The target was an OB-fold nucleic acid binding domain-containing protein from Flavobacteriaceae, with this sequence: MEAKPEVYLNAETLISHFKNKDENFLEAEKIVSIEGTIKEINSLNNRMTILLEGGVDESACVICDMQTDQTKGLKKFKPKDTIRLKGVFKGFLKDAIFLNCVISQRKINE

The starting design was a 63-residue minibinder: GNPRLIKRIILKSDGVEYFIDIYDDGTAYLYPADEEPDPDNYIIRVSVEDAIFLAEVIIKRHQ

Folding the sequences together gives this model.
Amino acid sequence: MEAKPEVYLNAETLISHFKNKDENFLEAEKIVSIEGTIKEINSLNNRMTILLEGGVDESACVICDMQTDQTKGLKKFKPKDTIRLKGVFKGFLKDAIFLNCVISQRKINE
Amino acid sequence: GNPRLIKRIILKSDGVEYFIDIYDDGTAYLYPADEEPDPDNYIIRVSVEDAIFLAEVIIKRHQ
């Protein structure tokens, strides 16, 4: 993923806009640099996903499907850490969805 | 012409239901099953593999 991000966002900001029906806030297929607090790191069918928190008491999150070559970089991260990812926004369906994500900045709560 | 619908997968979990419509060009559209199919009104347009994976993740998260 060498394309430059078109937009820089925080996960909570993104979720807030969609929950408030601001449907024009972000178009599908935009390349976004998205930062947030890790809620979960999941592995299913050899796919790694990071869920970023959508805010206090907010059930919606940001689902980030990671490129397969990012697995080793994710070993150092855990829930409650802050992470910045770059990925392609696909839409909002109960959660915001990003595909083809890579780690763009490593920040770990210690 | 246009891509043809070849299959519809229904995902159902704990009262939440989604359709995945699969087309012969290898694309898929994911949307809630309680809506009418509309080629101009889809939630997510992705590959078939991605559509199935995302549906599983979202359904598991929300019940």
């Amino acid at each position: 993923m060498e394309a430059k991000p078109e937009v820089y966002l925080n996960a909570e900001t993104l979720i807030s806009h969609f929950k408030n029906k601001d449907e024009n806030f972000l178009e599908a297929e935009k390349i976004v640099s998205i930062e947030g607090t890790i809620k979960e790191i999941n592995s299913l069918n050899n796919r790694m996903t990071i869920l970023l928190e959508g805010g206090v008491d907010e059930s919606a999150c940001v689902i980030c499907d990671m490129q397969t070559d990012q697995t080793k970089g994710l070993k150092k991260f855990k829930p409650k850490d802050t992470i910045r990812l770059k990925g392609v926004f696909k839409g909002f369906l109960k959660d915001a969805i990003f595909l083809n994500c890579v780690i763009s900045q490593r920040k770990i709560n210690e | 012409g246009n891509p043809r619908l070849i299959k519809r997968i229904i995902l159902k979990s704990d009262g939440v239901e989604y359709f995945i419509d699969i087309y012969d060009d290898g694309t898929a559209y994911l949307y809630p099953a309680d809506e009418e199919p509309d080629p101009d009104n889809y939630i997510i347009r992705v590959s078939v593999e991605d559509a199935i994976f995302l549906a599983e993740v979202i359904i598991k998260r929300h019940q």

The site centered on a hydrophobic stretch of the target, comprising loop residue L93 and strand residues I63, I97 and L99, bordered by the charged R47, K90, K94 and D95. The binder's strands gathered around target L93, while its helix ran from a salt bridge with target R47 to another with target D95. All structures and binding outcomes here were predicted by computer, and none was measured. Mutations always refer to the binder, and each trial was compared with the best design so far, called the reference.

Trial 1 introduced S13A+V16T+E56Q+I58E. Binder S13 had no stable contact, V16 grazed target K94, E56 grazed target L44, and I58 packed against target L93 and I97. The variant ranked higher and became the reference. A13 and T16 made no lasting contact, Q56 hydrogen-bonded to target N45, and E58 lay against target L93 and D95. The new hydrogen bond may have outweighed the cost of putting two acids together, though no mutation was tested alone.

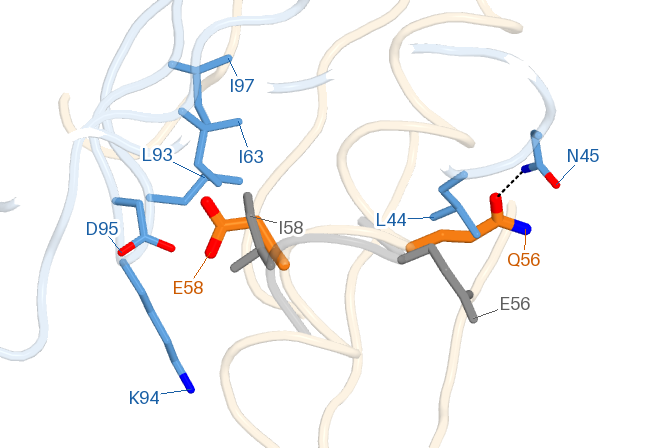
I58E and E56Q near target N45, L93 and D95, with old side chains in gray, new ones in orange and target residues in blue. These views use one predicted model apiece and draw its polar contacts as dashes; the description keeps to bonds found in a majority of the models.

Trial 2 tried N41H+Y42E+F53V+V57Y. Binder N41 had no steady partner and Y42 brushed target F92. On the helix, F53 covered target L44, R47 and T49, and V57 met target I63. The calculation strongly disfavored the combination. H41 reached target F18, E23 and F92, E42 skimmed target F92 and L93, and Y57 added target N42, L44 and L51, but V53 retained only target R47. Losing the broad aromatic face at 53, or crowding at 57, may have canceled the gains.

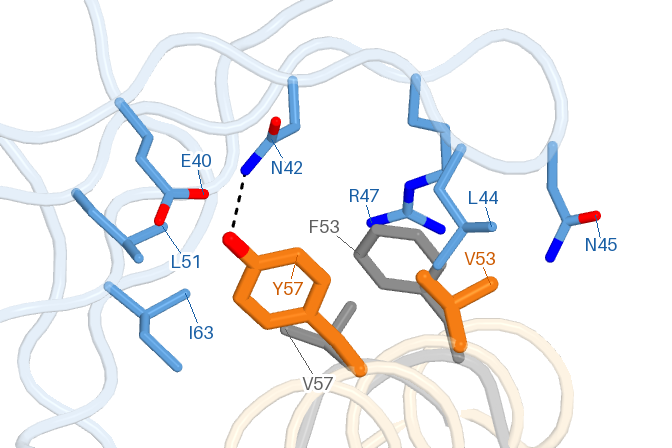
V57Y and F53V with target N42, L44, R47 and I63.

Trial 3 combined I43D+I44T+R45F+R61S. Binder I43 and I44 lightly touched target K90, I43 also grazed target F92, and the backbone of R45 hydrogen-bonded to target K90. Binder R61 rested on target L51 and C61, bonded to the target's S59 backbone and formed a salt bridge with its D95. By the model, this variant was far less likely to bind. No reliable complex emerged, perhaps because the strand region became more polar just as position 61 lost its reach.

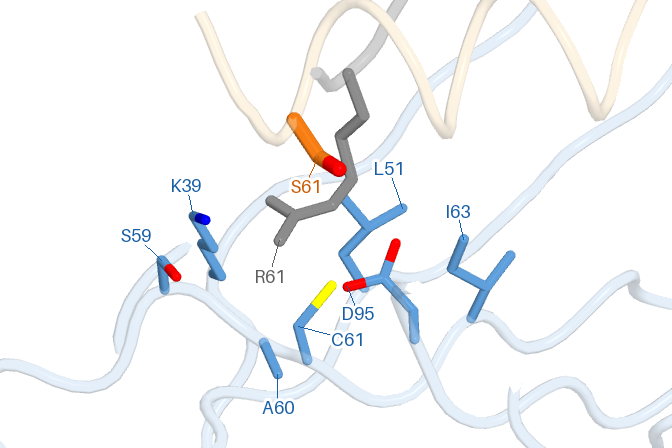
R61S with target L51, S59, C61 and D95.

Trial 4 made R61K alone, replacing the arginine that linked target S59 and D95 near the like-charged target K39. It ranked lower. Lysine kept the same partners, and binder V46 gained packing on target K90, so the contacts did not explain the decline.

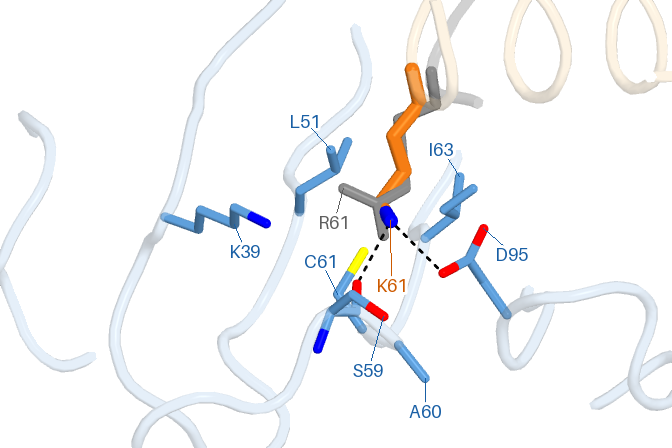
R61K with target K39, S59 and D95.

Trial 5 tested I43P+R45E+H62Y. Binder I43 skimmed target K90 and F92, R45 held its backbone bond to target K90, and H62 lay against target K94 and D95, hydrogen-bonding to the latter. These changes were expected to hurt. E45 and Y62 preserved the old interactions, while P43 fell out of contact. Proline restricts the backbone and may have suited the approach to the strand poorly, although the other mutations could have contributed.

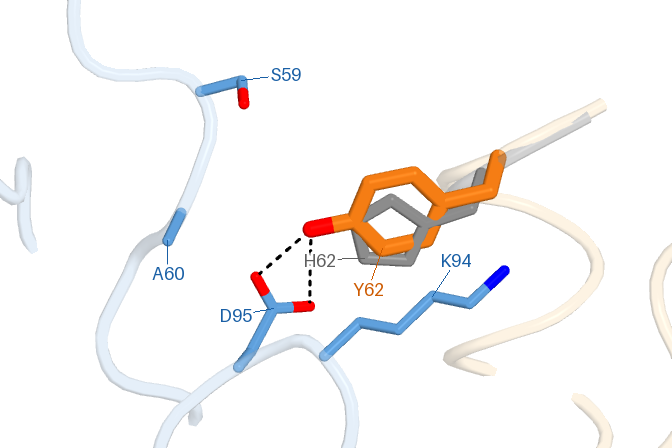
H62Y beside target K94 and D95.

In trial 6, L11F changed a residue in the binder's first strand that had no stable contact with the target. The calculation strongly favored it, and it was carried forward. F11 made no contact either, but binder D14 and T16 now packed on target K94, and V46 on target K90. The larger side chain may have adjusted the binder's own packing, presenting its surface more closely to the target.

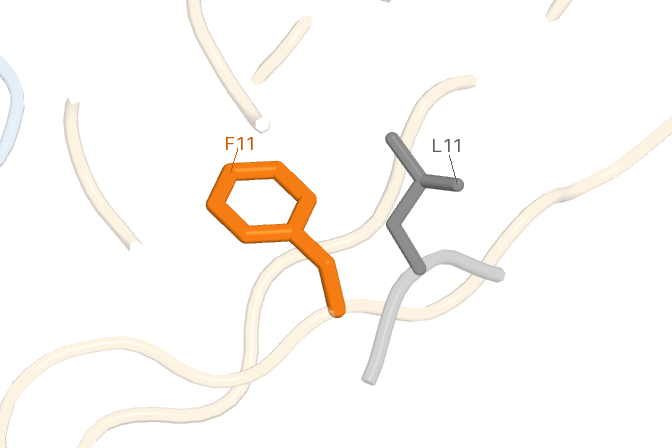
L11F, with no target residue near enough to be drawn.

Trial 7 brought together D40K+I44W+V57L+E58W. Binder D40 had no steady partner, while I44 by now nestled against target K90, G91, F92, L93 and I97. Binder V57 touched target I63, and E58 lay along target L93 to D95, hydrogen-bonding to that loop's backbone. The variant ranked much lower. K40 reached target E23, L57 kept target I63, and W58 stayed on the loop without those backbone bonds. W44 left its niche for target A28, though it made a backbone bond with target K90, and binder T16 lost target K94. The tryptophans were plausibly too bulky for the existing fit.

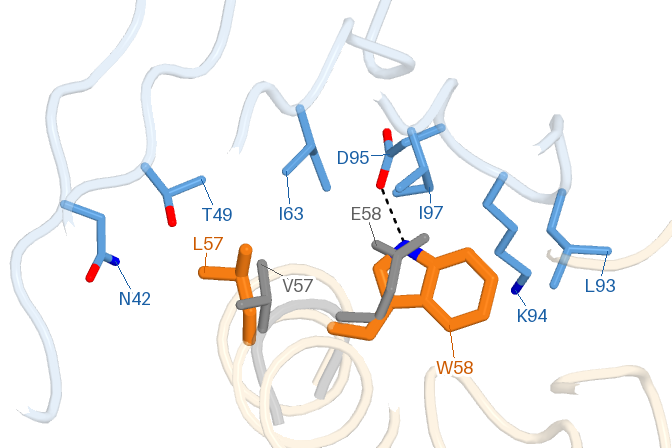
E58W and V57L with target I63, L93, K94 and D95.

Trial 8 isolated I44Q, at the residue seated between target K90 to L93 and I97. The model judged binding far less likely and could not place the binder with confidence. Glutamine is of broadly similar size, so the likely problem was a polar amide in a largely nonpolar niche.

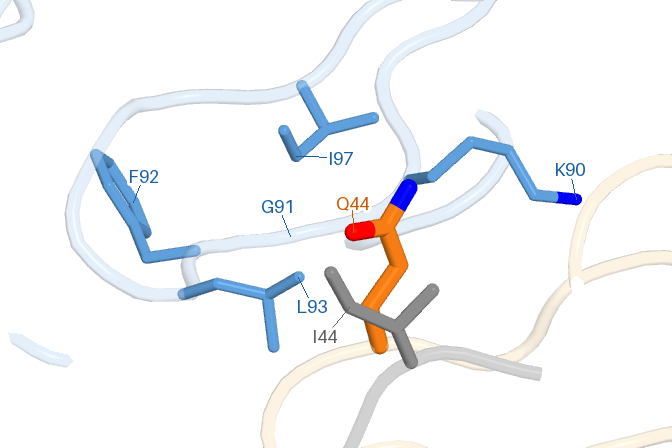
I44Q laid onto the reference pose, with target K90 to L93 and I97.

Trial 9 made D14E+R45Q+D50W. Binder D14 leaned on target K94, and R45 bonded through its backbone to target K90. Binder D50 formed a salt bridge with target R47 and touched target L99, close to the acidic target D65. The set was expected to hurt badly, and it yielded no dependable pose. D50W was the most drastic change, trading a charge partner for a large ring, but its share of the loss could not be separated.

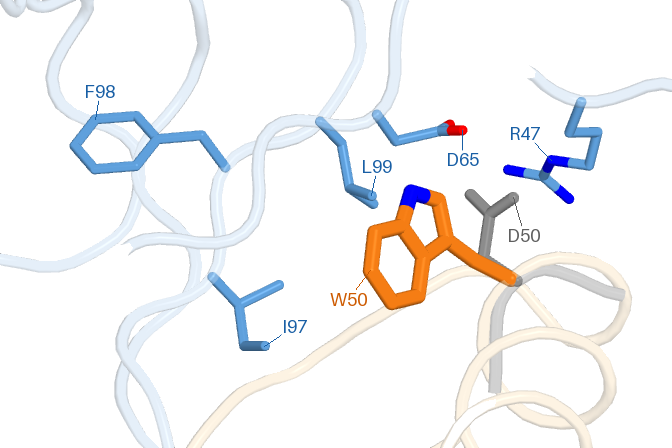
D50W superimposed on the reference pose, with target R47, D65 and L99.

Trial 10 tried L30Q+D40Y+R61P+H62F. Binder L30 packed on target L93, D40 had no stable contact, and both R61 and H62 made polar interactions with target D95. The result ranked far lower, with no trustworthy binding arrangement. Proline could have disrupted the helix end, phenylalanine could not replace histidine's hydrogen bond, and glutamine made the surface facing target L93 more polar.

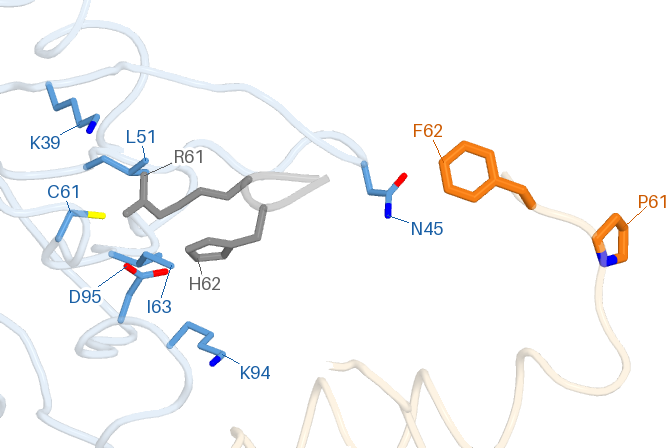
R61P and H62F laid onto the reference pose, with target C61, K94 and D95.

Trial 11 combined R45L+V57T+E58Y. Binder R45 supplied the backbone bond to target K90, V57 met target I63, and E58 bonded to the backbone of target K94 and D95. This variant was heavily disfavored by the calculation. L45 merely brushed target L99, T57 stayed on target I63, and Y58 packed on target I63, L93 and I97, bonding to the L93 backbone. Meanwhile binder I44 lost target K90, G91 and L93, suggesting that the strand had been displaced.

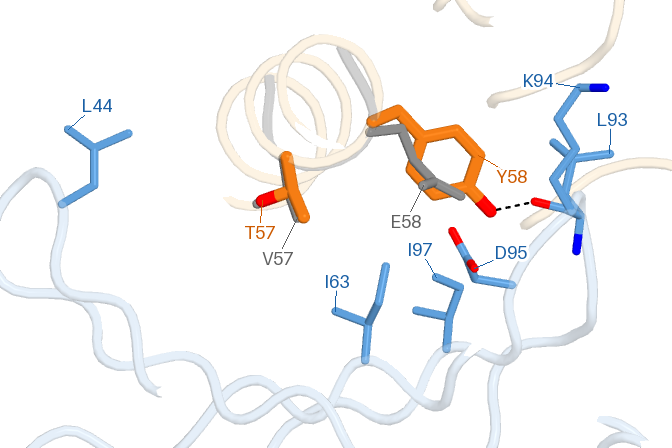
E58Y and V57T with target I63, L93 and I97.

Trial 12 tested I44Y by itself, again replacing the isoleucine that lay against target K90 to L93 and I97. Predicted binding became much less likely. Y44 only grazed target E29 and K90, binder I43 took over part of the vacated surface, and binder T16 lost its packing on target K94. As with tryptophan, the ring apparently did not fit the niche.

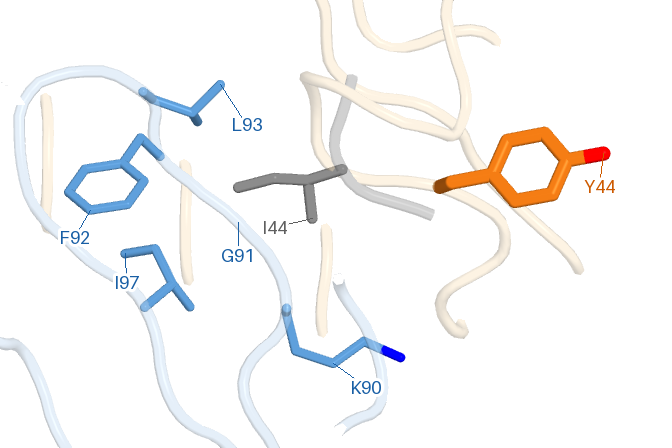
I44Y with target G91, F92, L93 and I97.

Trial 13 introduced L30I+I43L+I44L. Binder L30 touched target L93, I43 skimmed target K90, and I44 occupied its niche beside target I97. These swaps were expected to help, and the variant became the reference. I30 kept target L93, L43 gained it, and L44 held all the earlier partners except target F92. Changing the branching while preserving size and hydrophobicity may have improved the fit around target L93.

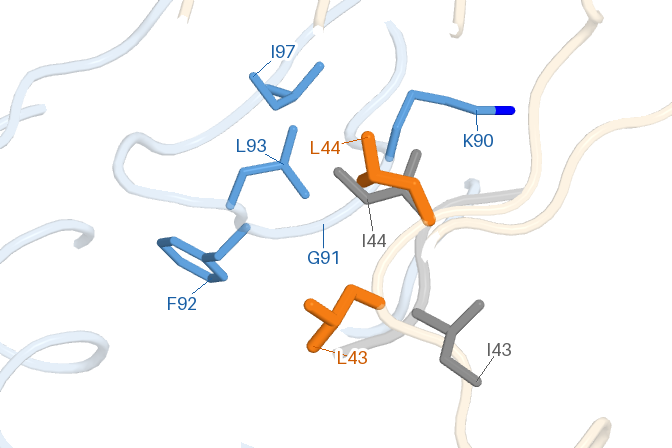
I44L and I43L with target K90, L93 and I97.

Trial 14 made D14E+L44Y+L54D. Binder D14 rested on target K94, L44 on target K90, G91, L93 and I97, and L54 on target I97 and L99. The calculation ranked it far lower and found no convincing pose. Tyrosine at 44 had already fared poorly alone, and aspartate at 54 would probably have buried a charge against hydrocarbon side chains.

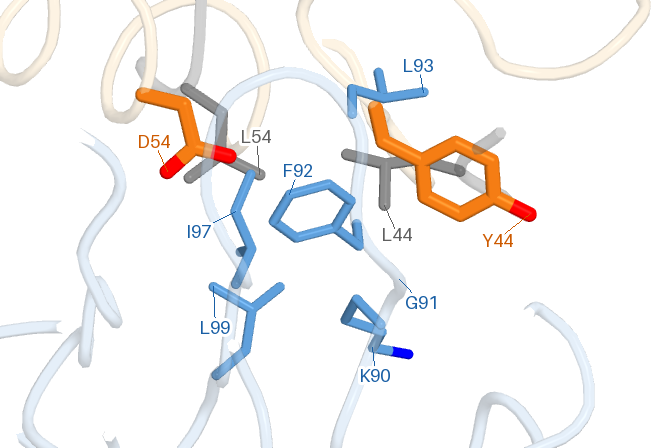
L44Y and L54D with target L93, I97 and L99.

In trial 15, I52L altered a helix residue with no stable target contact. The ranking was essentially unchanged, so the reference stayed. L52 also remained clear of the target, consistent with a mild swap outside the interface.

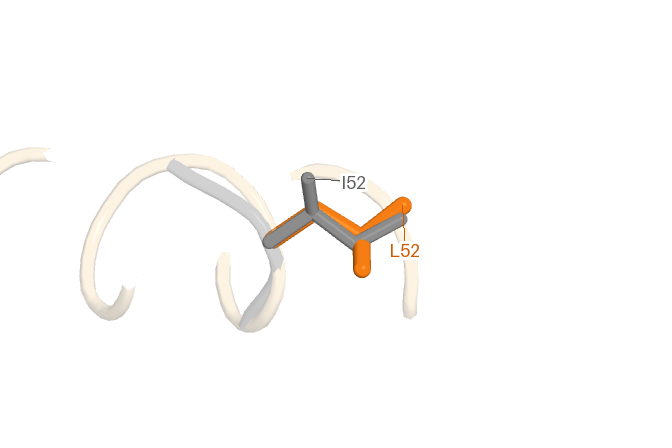
I52L, with no target residue close enough to appear.

Trial 16 tested R61M, replacing the arginine that packed on target L51 and C61 and made polar links to target S59 and D95. By the model, binding was about as likely as before, and the mutation was not kept. M61 gave up the polar links but packed on target L51 and I63. Nonpolar packing and relief from the nearby positive charge of target K39 may have compensated. Lysine, tried on an earlier reference, had offered no such relief.

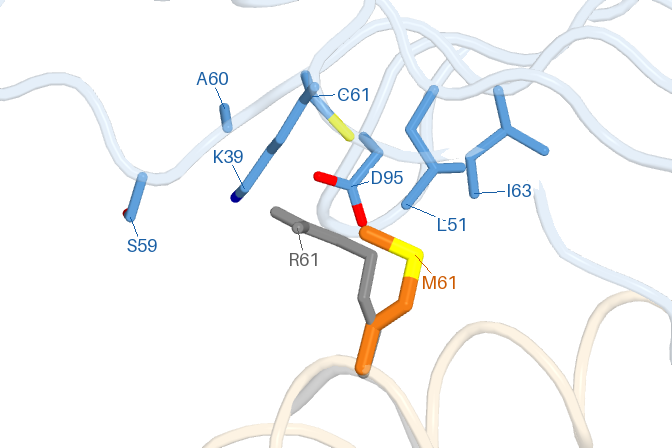
R61M with target K39, L51, I63 and D95.

Trial 17 combined P32N+D38I+L54I+V57I. Binder P32 and D38 had no steady contacts, L54 lay on target I97 and L99, and V57 on target I63. The calculation favored this variant, which became the reference. N32 and I38 made no contact, I54 kept only target I97, and I57 stayed on target I63. Elsewhere, binder P39 and N41 reached target E23, with N41 bonding to its backbone, while L43, E58 and R61 each lost some packing. A repositioned binder loop may account for the gain, though no single mutation could be credited.

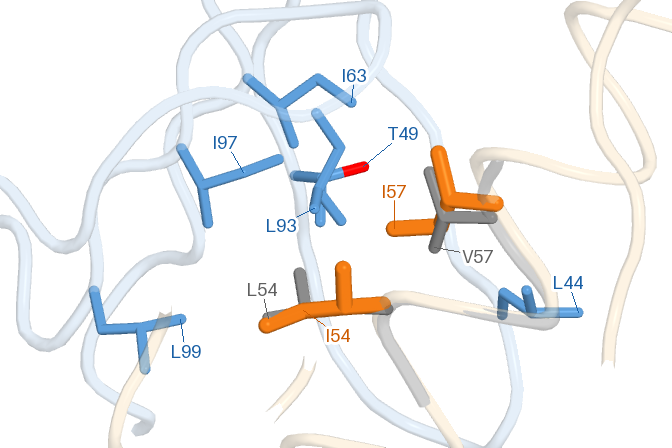
L54I and V57I with target I63, I97 and L99.

The best design carried the mutations of trials 1, 6, 13 and 17. It ranked far higher than the start and had a confidently predicted interface. Its sequence was: GNPRLIKRIIFKADGTEYFIDIYDDGTAYIYNADEEPIPDNYLLRVSVEDAIFIAQIEIKRHQ

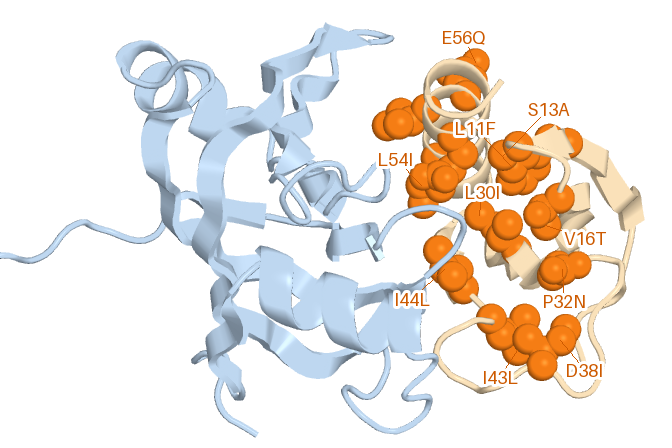
The final complex, with the target pale blue, the binder pale orange and side chains that differ from the start as orange spheres.

For this target, the predictions favored medium-sized aliphatic side chains over the hydrophobic center. Binder position 44 was the clearest case: leucine or isoleucine suited the niche by target G91, L93 and I97, whereas glutamine and tyrosine each ranked far lower alone. The best design also placed binder Y18 and I30 on target L93, I54 on target I97, I57 on target I63, and the aromatic F53 across target L44, R47 and T49. Behind the interface, phenylalanine at binder position 11 was strongly favored without touching the target.

Around the rim, the favored design paired binder D50 with target R47, Q56 with target N45, T16 and E58 with target K94, and H62 with target D95, while binder N41 and R45 made backbone bonds to target F92 and K90. Most of these were never tested singly. Position 61 accepted arginine or methionine, while lysine ranked lower than arginine. The predictions argued most directly against polar or aromatic side chains at 44 and, less certainly because the mutations came in groups, against large rings at 50, 57 or 58, a small residue at 53, a charge at 54, and proline at 43 or 61.